# Nanobody recognition of a DUF1818 protein

## The target and its site

The target is a DUF1818 domain-containing protein from the cyanobacterium Synechocystis. The site considered here combines a helix, the loop that follows it and the neighbouring β-strands, with several glutamates set around a hydrophobic patch. The binder is a nanobody. Every structure and binding outcome described here comes from computational prediction, and none has been measured.

Target sequence: MKIRTIQEGEGWRWGFDPNASDFPFLIGSEDWAVELTGAEFADFHRLSRELAQTVTAIAGELMEEEKICCELSSELIWLEIEGYAHAYGLRFILQQGRKVEGGWPAEMVPGLLSSLQTHS

Starting nanobody: EVQLLESGGGEVQPGGSLRLSCAASGFTLSDYFMSWYRQAPGKQREWVSIIITNGVIAYAESVKGRFTISRDNAKNTLYLQMSSLRAEDTAVYYCARSLKPGGGFGGGPGNYYWGQGTLVTVKP

Backbone model:
Amino acid sequence: MKIRTIQEGEGWRWGFDPNASDFPFLIGSEDWAVELTGAEFADFHRLSRELAQTVTAIAGELMEEEKICCELSSELIWLEIEGYAHAYGLRFILQQGRKVEGGWPAEMVPGLLSSLQTHS
Amino acid sequence: EVQLLESGGGEVQPGGSLRLSCAASGFTLSDYFMSWYRQAPGKQREWVSIIITNGVIAYAESVKGRFTISRDNAKNTLYLQMSSLRAEDTAVYYCARSLKPGGGFGGGPGNYYWGQGTLVTVKP
Repeated sequence: MKIRTIQEGEGWRWGFDPNASDFPFLIGSEDWAVELTGAEFADFHRLSRELAQTVTAIAGELMEEEKICCELSSELIWLEIEGYAHAYGLRFILQQGRKVEGGWPAEMVPGLLSSLQTHS
Repeated sequence: EVQLLESGGGEVQPGGSLRLSCAASGFTLSDYFMSWYRQAPGKQREWVSIIITNGVIAYAESVKGRFTISRDNAKNTLYLQMSSLRAEDTAVYYCARSLKPGGGFGGGPGNYYWGQGTLVTVKP
């Protein structure tokens, strides 16, 4: 028997249900969630890591008061960070069929990204 | 020899457009983080936009939706398409290359390869 996993912190959660066929992954917050296909979640995970790495790579060139915008997409998902290199929000839009969107404010993003990288 | 040659600056009216070019030689442009910076009179250098080796782009919030960075690997040239220009965009614009392949800016002017700049003036 395979067990569903849920990871959560303040203002975020994500999960995996190995017994689900179509939408085994979930991302969201306490008040909302979006179910994802395996391919959508793989893109969400990969693109969020690439965006975070990009901000880290350029952080030394920014004044603390300078805000940045950085986006990346695949055929399945569009992702954007916006804010300061040390405190940025994350939002997404699913690009196929459903056109669902969501996001997390800056205070919740570090916990979410850390959890995703720990459980990849 | 590493060289970066900016061109395309000039005088424009508010709301106008310009396209800046940075012809690179002595290295393969796509192997490095490439960026645009600007410096207005009496101000410190300000980062504008960057494209990194895997093609991810970031830009300063002040230019979001108005400026687009791009590169043409066949021509080994970096571009900055500027639109909806404002008086506050008046500056000398510099092309810059990361010190090492794959990025990692070292801080300070002596740790980058720079072009000599191209002046953009937006008339009031």

Residues are numbered sequentially along each chain, without an antibody numbering scheme. Both chains have a Glu61.

In the starting complex, the nanobody's Phe33 in CDR1, Trp47 in the framework, and Ile50 and Ile52 in CDR2 cover a patch made of target Thr54, Ala57, Ile58, Leu62 and Ile68. Binder Tyr37, Phe105 and Tyr112 gather around target Glu61 at the end of the helix. Along the strands, binder Tyr59 makes a backbone hydrogen bond with target Cys69, and binder Lys64 forms salt bridges with target Glu80 and Glu82.

Each mutant is made from the best design so far, called the template, and is compared with it. All edits are in the binder.

## The margins of CDR2 and CDR3

N54D+F105N alters Asn54 in CDR2, which grazes target Glu50, and Phe105 in CDR3, which rests against target Glu61. This mutant is predicted to be a far weaker binder than the starting template, and the model cannot place it reliably. The new aspartate may be repelled by target Glu50, or asparagine may suit the CDR3 loop poorly, but the two effects cannot be separated.

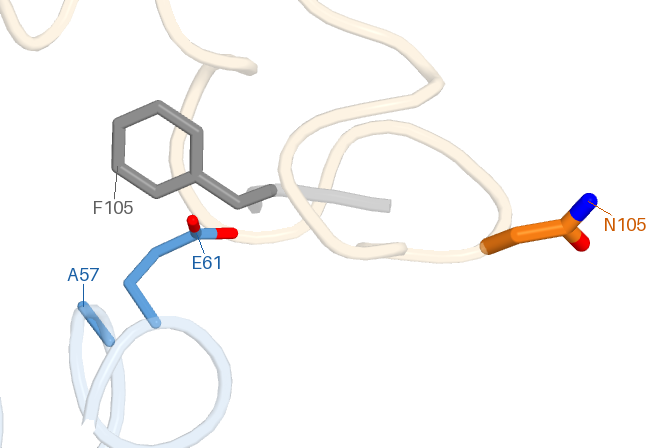
F105N is laid onto the template's pose, with the old side chain in gray, the new one in orange, and target Ala57 and Glu61 in blue. Each close-up shows one of several predicted models, with close polar atoms joined by dashes; only those that persist from model to model count as bonds in the text.

I57T replaces a CDR2 isoleucine that lightly touches target Cys69, Cys70 and Glu71. The predicted verdict is a large gain, and the mutant becomes the template. Thr57 only brushes target Cys70 and Glu71, while over in CDR3, Pro109 now lies against target Met63. A polar group may suit this peripheral position better than a pure hydrocarbon, although the local contacts do not explain so large an effect.

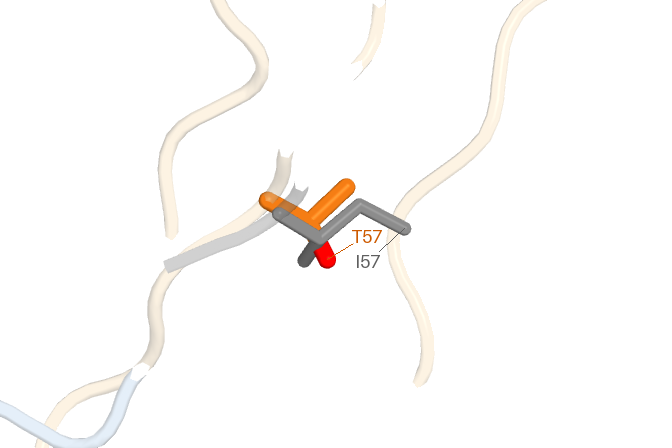
I57T is shown, with no target residue near enough to be drawn.

S98G removes the side chain of a CDR3 serine that just reaches target Glu61. Carrying it, the binder is expected to attach less firmly, so the serine stays. Gly98 has no lasting target contact, and a new backbone hydrogen bond from binder Trp47 to target Glu66 does not make up the difference. Glycine may loosen the base of the loop.

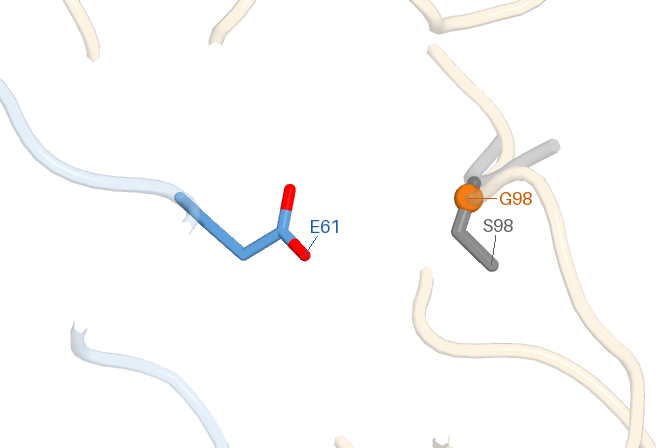
S98G is shown beside target Glu61.

P101F+P109S replaces two CDR3 prolines, of which Pro101 has no stable target contact and Pro109 leans on target Met63. The mutant is modelled as a weaker binder than the template. Neither new residue holds a contact, although binder Phe105 settles against target Glu61. Losing the methionine contact could be responsible, as could losing the backbone restraint of either proline.

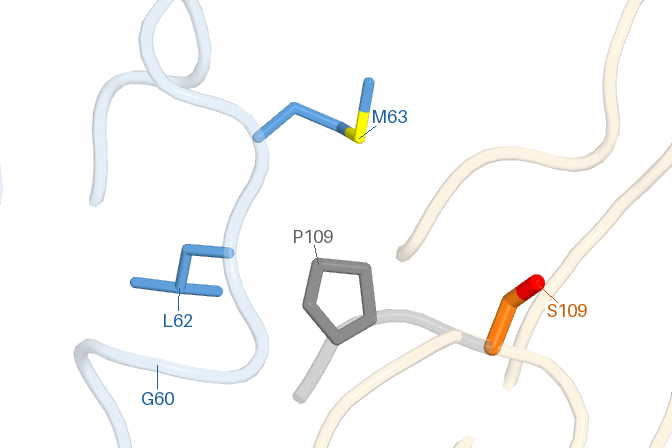
P109S is shown with target Gly60, Leu62 and Met63.

## Around the end of the helix

F33T exchanges the CDR1 ring that lies across target Ala57 and Glu61 for a short, branched side chain. The computed result is a large loss, and no dependable binding pose emerges. Threonine is probably too small and too polar to cover the alanine methyl group and the hydrocarbon stem of the glutamate.

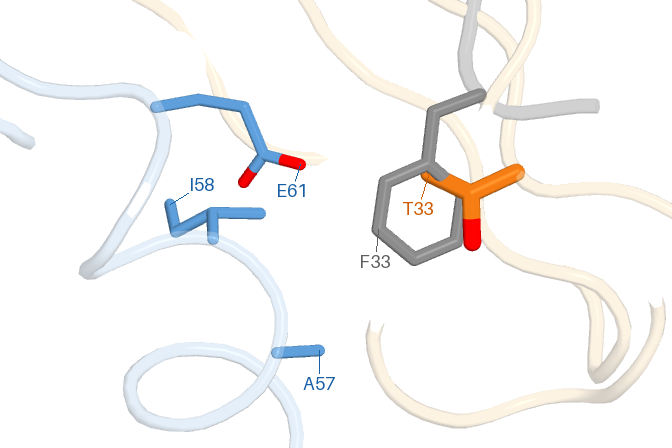
F33T is shown with target Ala57, Ile58 and Glu61.

P109S+Y112V changes the proline on target Met63 together with CDR3 Tyr112, which presses against target Glu61 and hydrogen-bonds to its backbone. With these edits the binder is predicted to hold less firmly. Ser109 keeps only a glancing contact with the methionine, and Val112 makes none that persists. Both edits thin the contact between CDR3 and the target, so either may contribute.

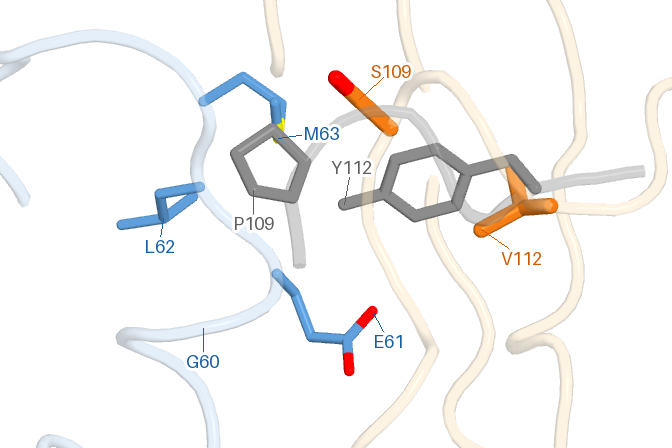
P109S+Y112V is shown with target Gly60, Glu61, Leu62 and Met63.

G104F puts an aromatic ring on a CDR3 glycine that skims target Ala57. The mutant is predicted to be a much weaker binder than the template, and its position on the target is uncertain. There may be little room for a ring so near the helix, or the loop may need a backbone conformation that comes easily only to glycine.

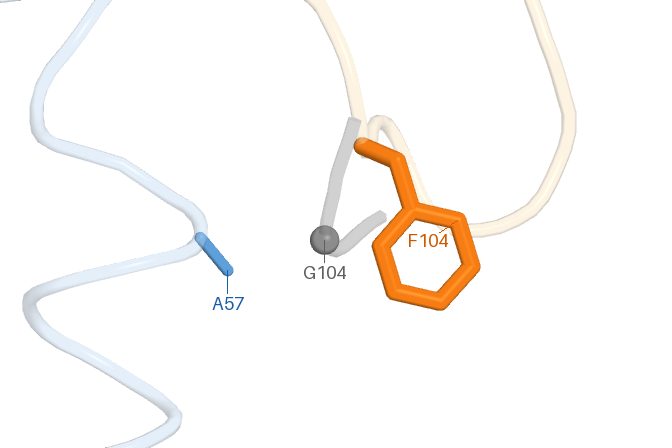
G104F is shown beside target Ala57.

## The target strand and the loop before it

T57W returns to the CDR2 position where threonine brushes target Cys70 and Glu71. The predicted verdict is a gain, and Trp57 passes into the template. The tryptophan itself only grazes target Cys70. Nearby, however, binder Tyr59 now rests on target Cys69 and hydrogen-bonds to target Glu71, and binder Trp47 reaches target Glu66. Packing is lost between binder Lys64 and target Cys69, and between binder Tyr112 and target Glu61. The benefit therefore seems indirect, perhaps a better seating of CDR2 along the strand.

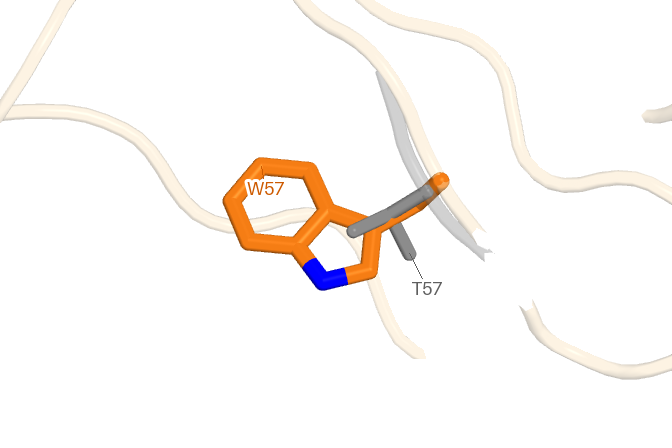
T57W is shown, with no target residue within drawing distance.

G106L enlarges a CDR3 glycine in faint contact with target Gly60 and Glu61. The resulting binder is expected to attach less firmly than the new template. Leu106 finds no steady partner, which suggests that it alters the loop without burying its own side chain. Elsewhere, binder Glu61 regains a backbone hydrogen bond with target Lys67, and binder Lys64 and Tyr112 recover their packing, so added contacts alone are no sign of improvement.

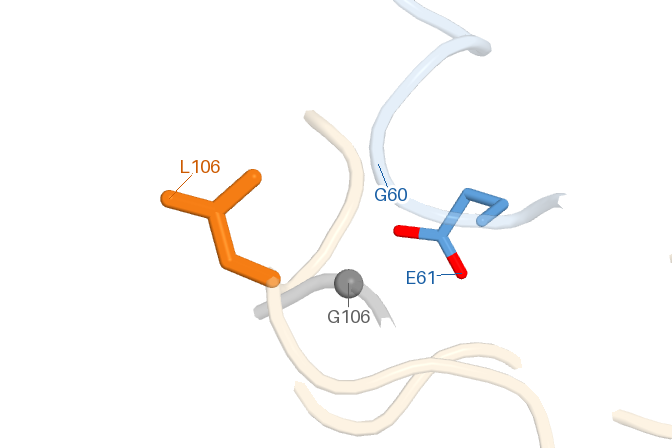
G106L is shown with target Gly60 and Glu61.

A58L+P109L places leucines at CDR2 Ala58, which sits against target Cys70, and at Pro109, which sits against target Met63. The computed outcome is a large loss, with no trustworthy placement of the binder. Ala58 adjoins the backbone pairing between the two proteins, where a longer side chain could push the strands apart. The loss of the proline may also matter.

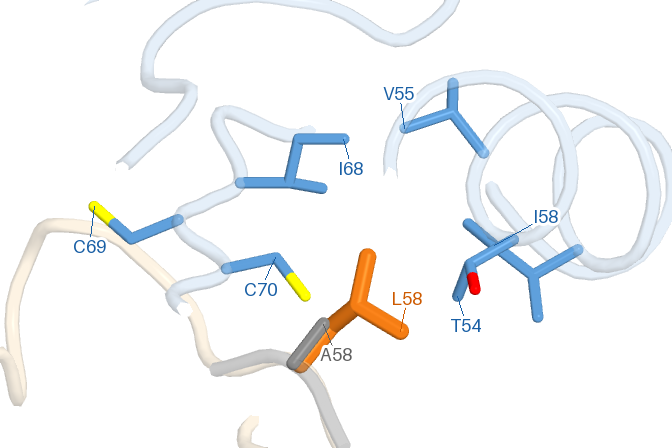
A58L is shown among target Thr54, Val55, Ile58, Ile68, Cys69 and Cys70.

W57L swaps the tryptophan that grazes target Cys70 for an aliphatic side chain. This mutant is predicted to bind far more weakly than the template, and the model settles on no reliable complex. Leucine and isoleucine thus both fare poorly here beside threonine and tryptophan. Size cannot account for that pattern, and neither can direct contacts. The position may instead influence the shape of CDR2.

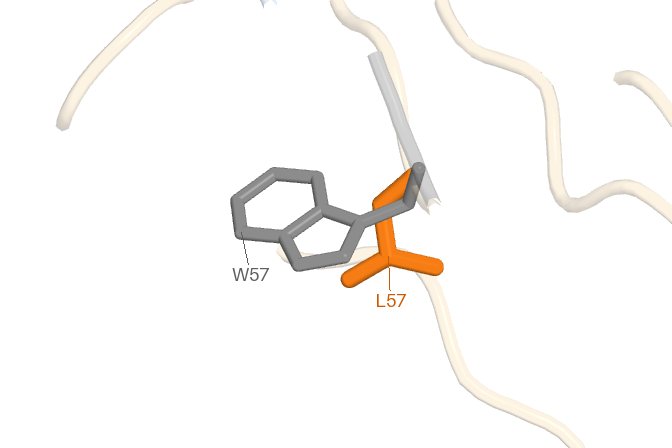
W57L is shown, with no target residue close enough to appear.

## The helix face and the loops above it

F33L keeps a hydrophobic side chain where the phenylalanine ring covers target Ala57 and Glu61. Carrying it, the binder is predicted to attach less firmly. Leu33 meets target Ile58 and Glu61 but no longer covers Ala57, while binder Tyr112 again packs against that glutamate. The loss is milder than with threonine in the earlier template, which suggests that hydrophobic bulk helps and that a broad, flat ring fits better still.

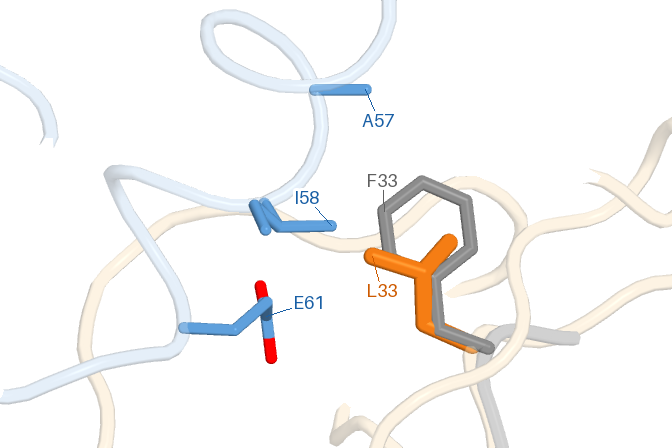
F33L is shown with target Ala57, Ile58 and Glu61.

G104Y replaces a glycine whose backbone, in the current template, hydrogen-bonds to target Glu61. The modelled verdict is a loss. Tyr104 gives up that bond and makes only marginal contact with the glutamate. As with phenylalanine, a ring probably keeps this stretch of backbone from lying close to the helix.

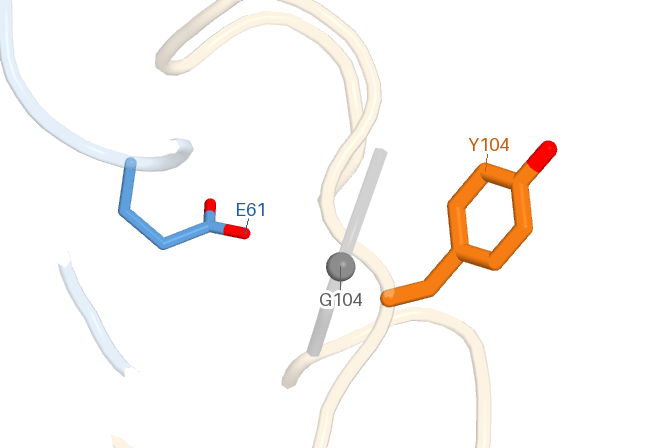
G104Y is shown beside target Glu61.

K100R changes a CDR3 lysine that has no persistent contact with the target. The mutant is predicted to be about as effective a binder as the template, which is retained. Arg100 also finds no lasting partner, so keeping the positive charge while changing its shape probably makes little difference to the interface.

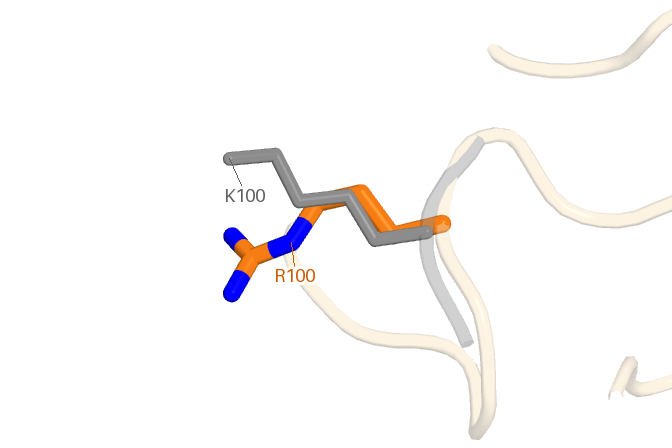
K100R is shown, with no target residue near enough to include.

G108M+Y112F alters Gly108, which brushes target Glu61 and Met63, and Tyr112, which hydrogen-bonds to the backbone of target Glu61. The binder is expected to attach with about equal firmness, and neither edit is kept. Met108 just touches target Gly60, and Phe112 leans on target Glu61 without the hydrogen bond. In this pairing the tyrosine hydroxyl appears dispensable, perhaps because ring packing compensates for it.

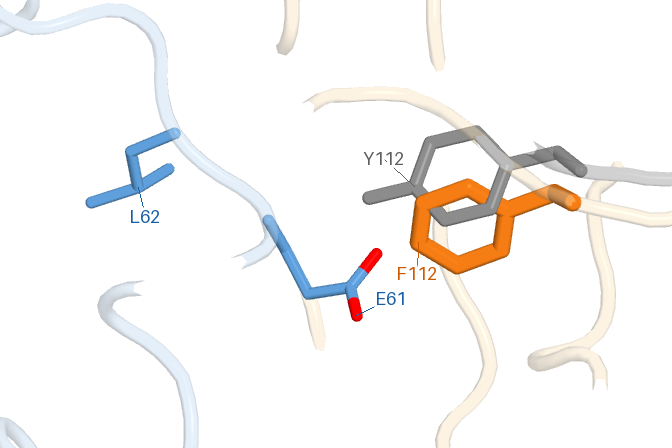
Y112F is shown with target Glu61 and Leu62.

I52F enlarges the CDR2 isoleucine that rests on target Thr54. The mutant is computed to be a far weaker binder than the template, and it cannot be positioned with confidence. Isoleucine probably fills a snug space against the helix, where a longer, rigid ring would hold the surfaces apart.

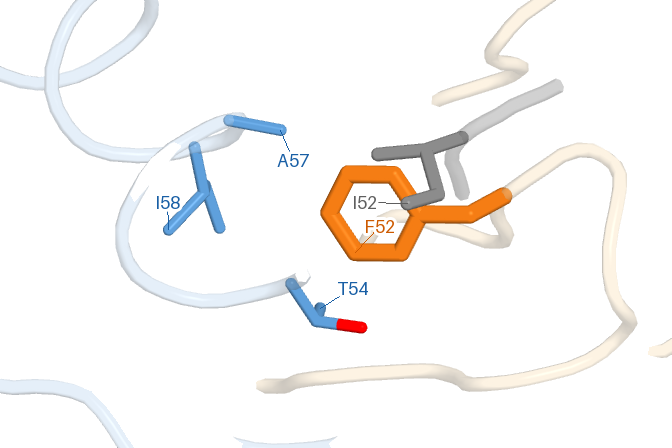
I52F is shown with target Thr54, Ala57 and Ile58.

V56N+F105G changes CDR2 Val56, which lies against target Thr54 and Leu72, and Phe105, which in this template only grazes target Glu61. The predicted verdict is a gain, and both edits enter the template. Asn56 still rests on target Thr54 and adds hydrogen bonds to it and to target Glu50. In CDR3, Gly108 gains a backbone-to-backbone hydrogen bond with target Glu61. A neutral amide plausibly suits this polar part of the helix, and another glycine may let CDR3 settle closer, but neither edit is tested alone.

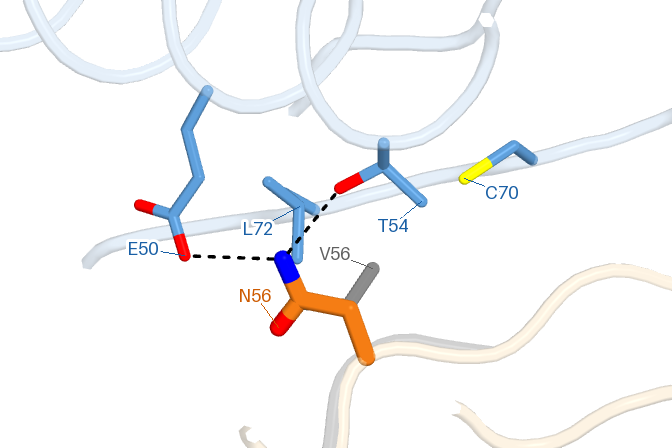
V56N is shown with target Glu50, Thr54, Cys70 and Leu72.

## The interface as a whole

The best design of the series differs from the start by V56N+I57W+F105G. It is predicted to bind far better than the starting nanobody, and its interface is modelled with confidence.

Final nanobody: EVQLLESGGGEVQPGGSLRLSCAASGFTLSDYFMSWYRQAPGKQREWVSIIITNGNWAYAESVKGRFTISRDNAKNTLYLQMSSLRAEDTAVYYCARSLKPGGGGGGGPGNYYWGQGTLVTVKP

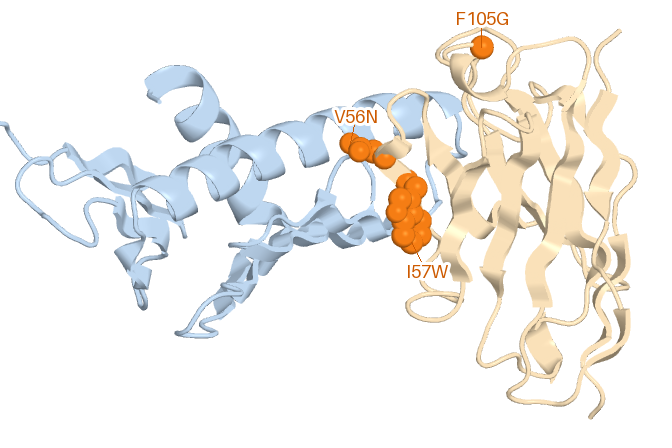
The final complex is shown with the target in pale blue, the binder in pale orange and the side chains that differ from the start as orange spheres.

The predictions favor a closely fitted hydrophobic centre, with binder Phe33, Ile50 and Ile52 on the target helix and Trp47 over target Leu62, Glu66 and Ile68. Binder position 33 does best with a ring and position 52 with the more compact isoleucine. At the polar border, the favored design offers Asn56 as a hydrogen-bond partner for target Glu50 and Thr54.

Along the strands, the favored binder keeps a small Ala58 on target Cys70, Tyr59 bonded to target Cys69 and Glu71, and a positive Lys64 facing target Glu80 and Glu82. Binder position 57 matters despite its scant contact, with tryptophan preferred, threonine next, and isoleucine and leucine disfavored.

At the end of the helix, the predictions favor a CDR3 that binds largely through its backbone. Binder Gly104, Gly107 and Gly108 supply hydrogen bonds to target Gly60 and Glu61, Pro109 rests on target Met63, and position 112 keeps an aromatic ring. The predictions argue against bulky side chains at binder positions 104 and 106 and against glycine at 98. Aspartate at 54, leucine at 58 and replacement of Pro109 also look unfavorable, though the evidence for these comes only from paired edits.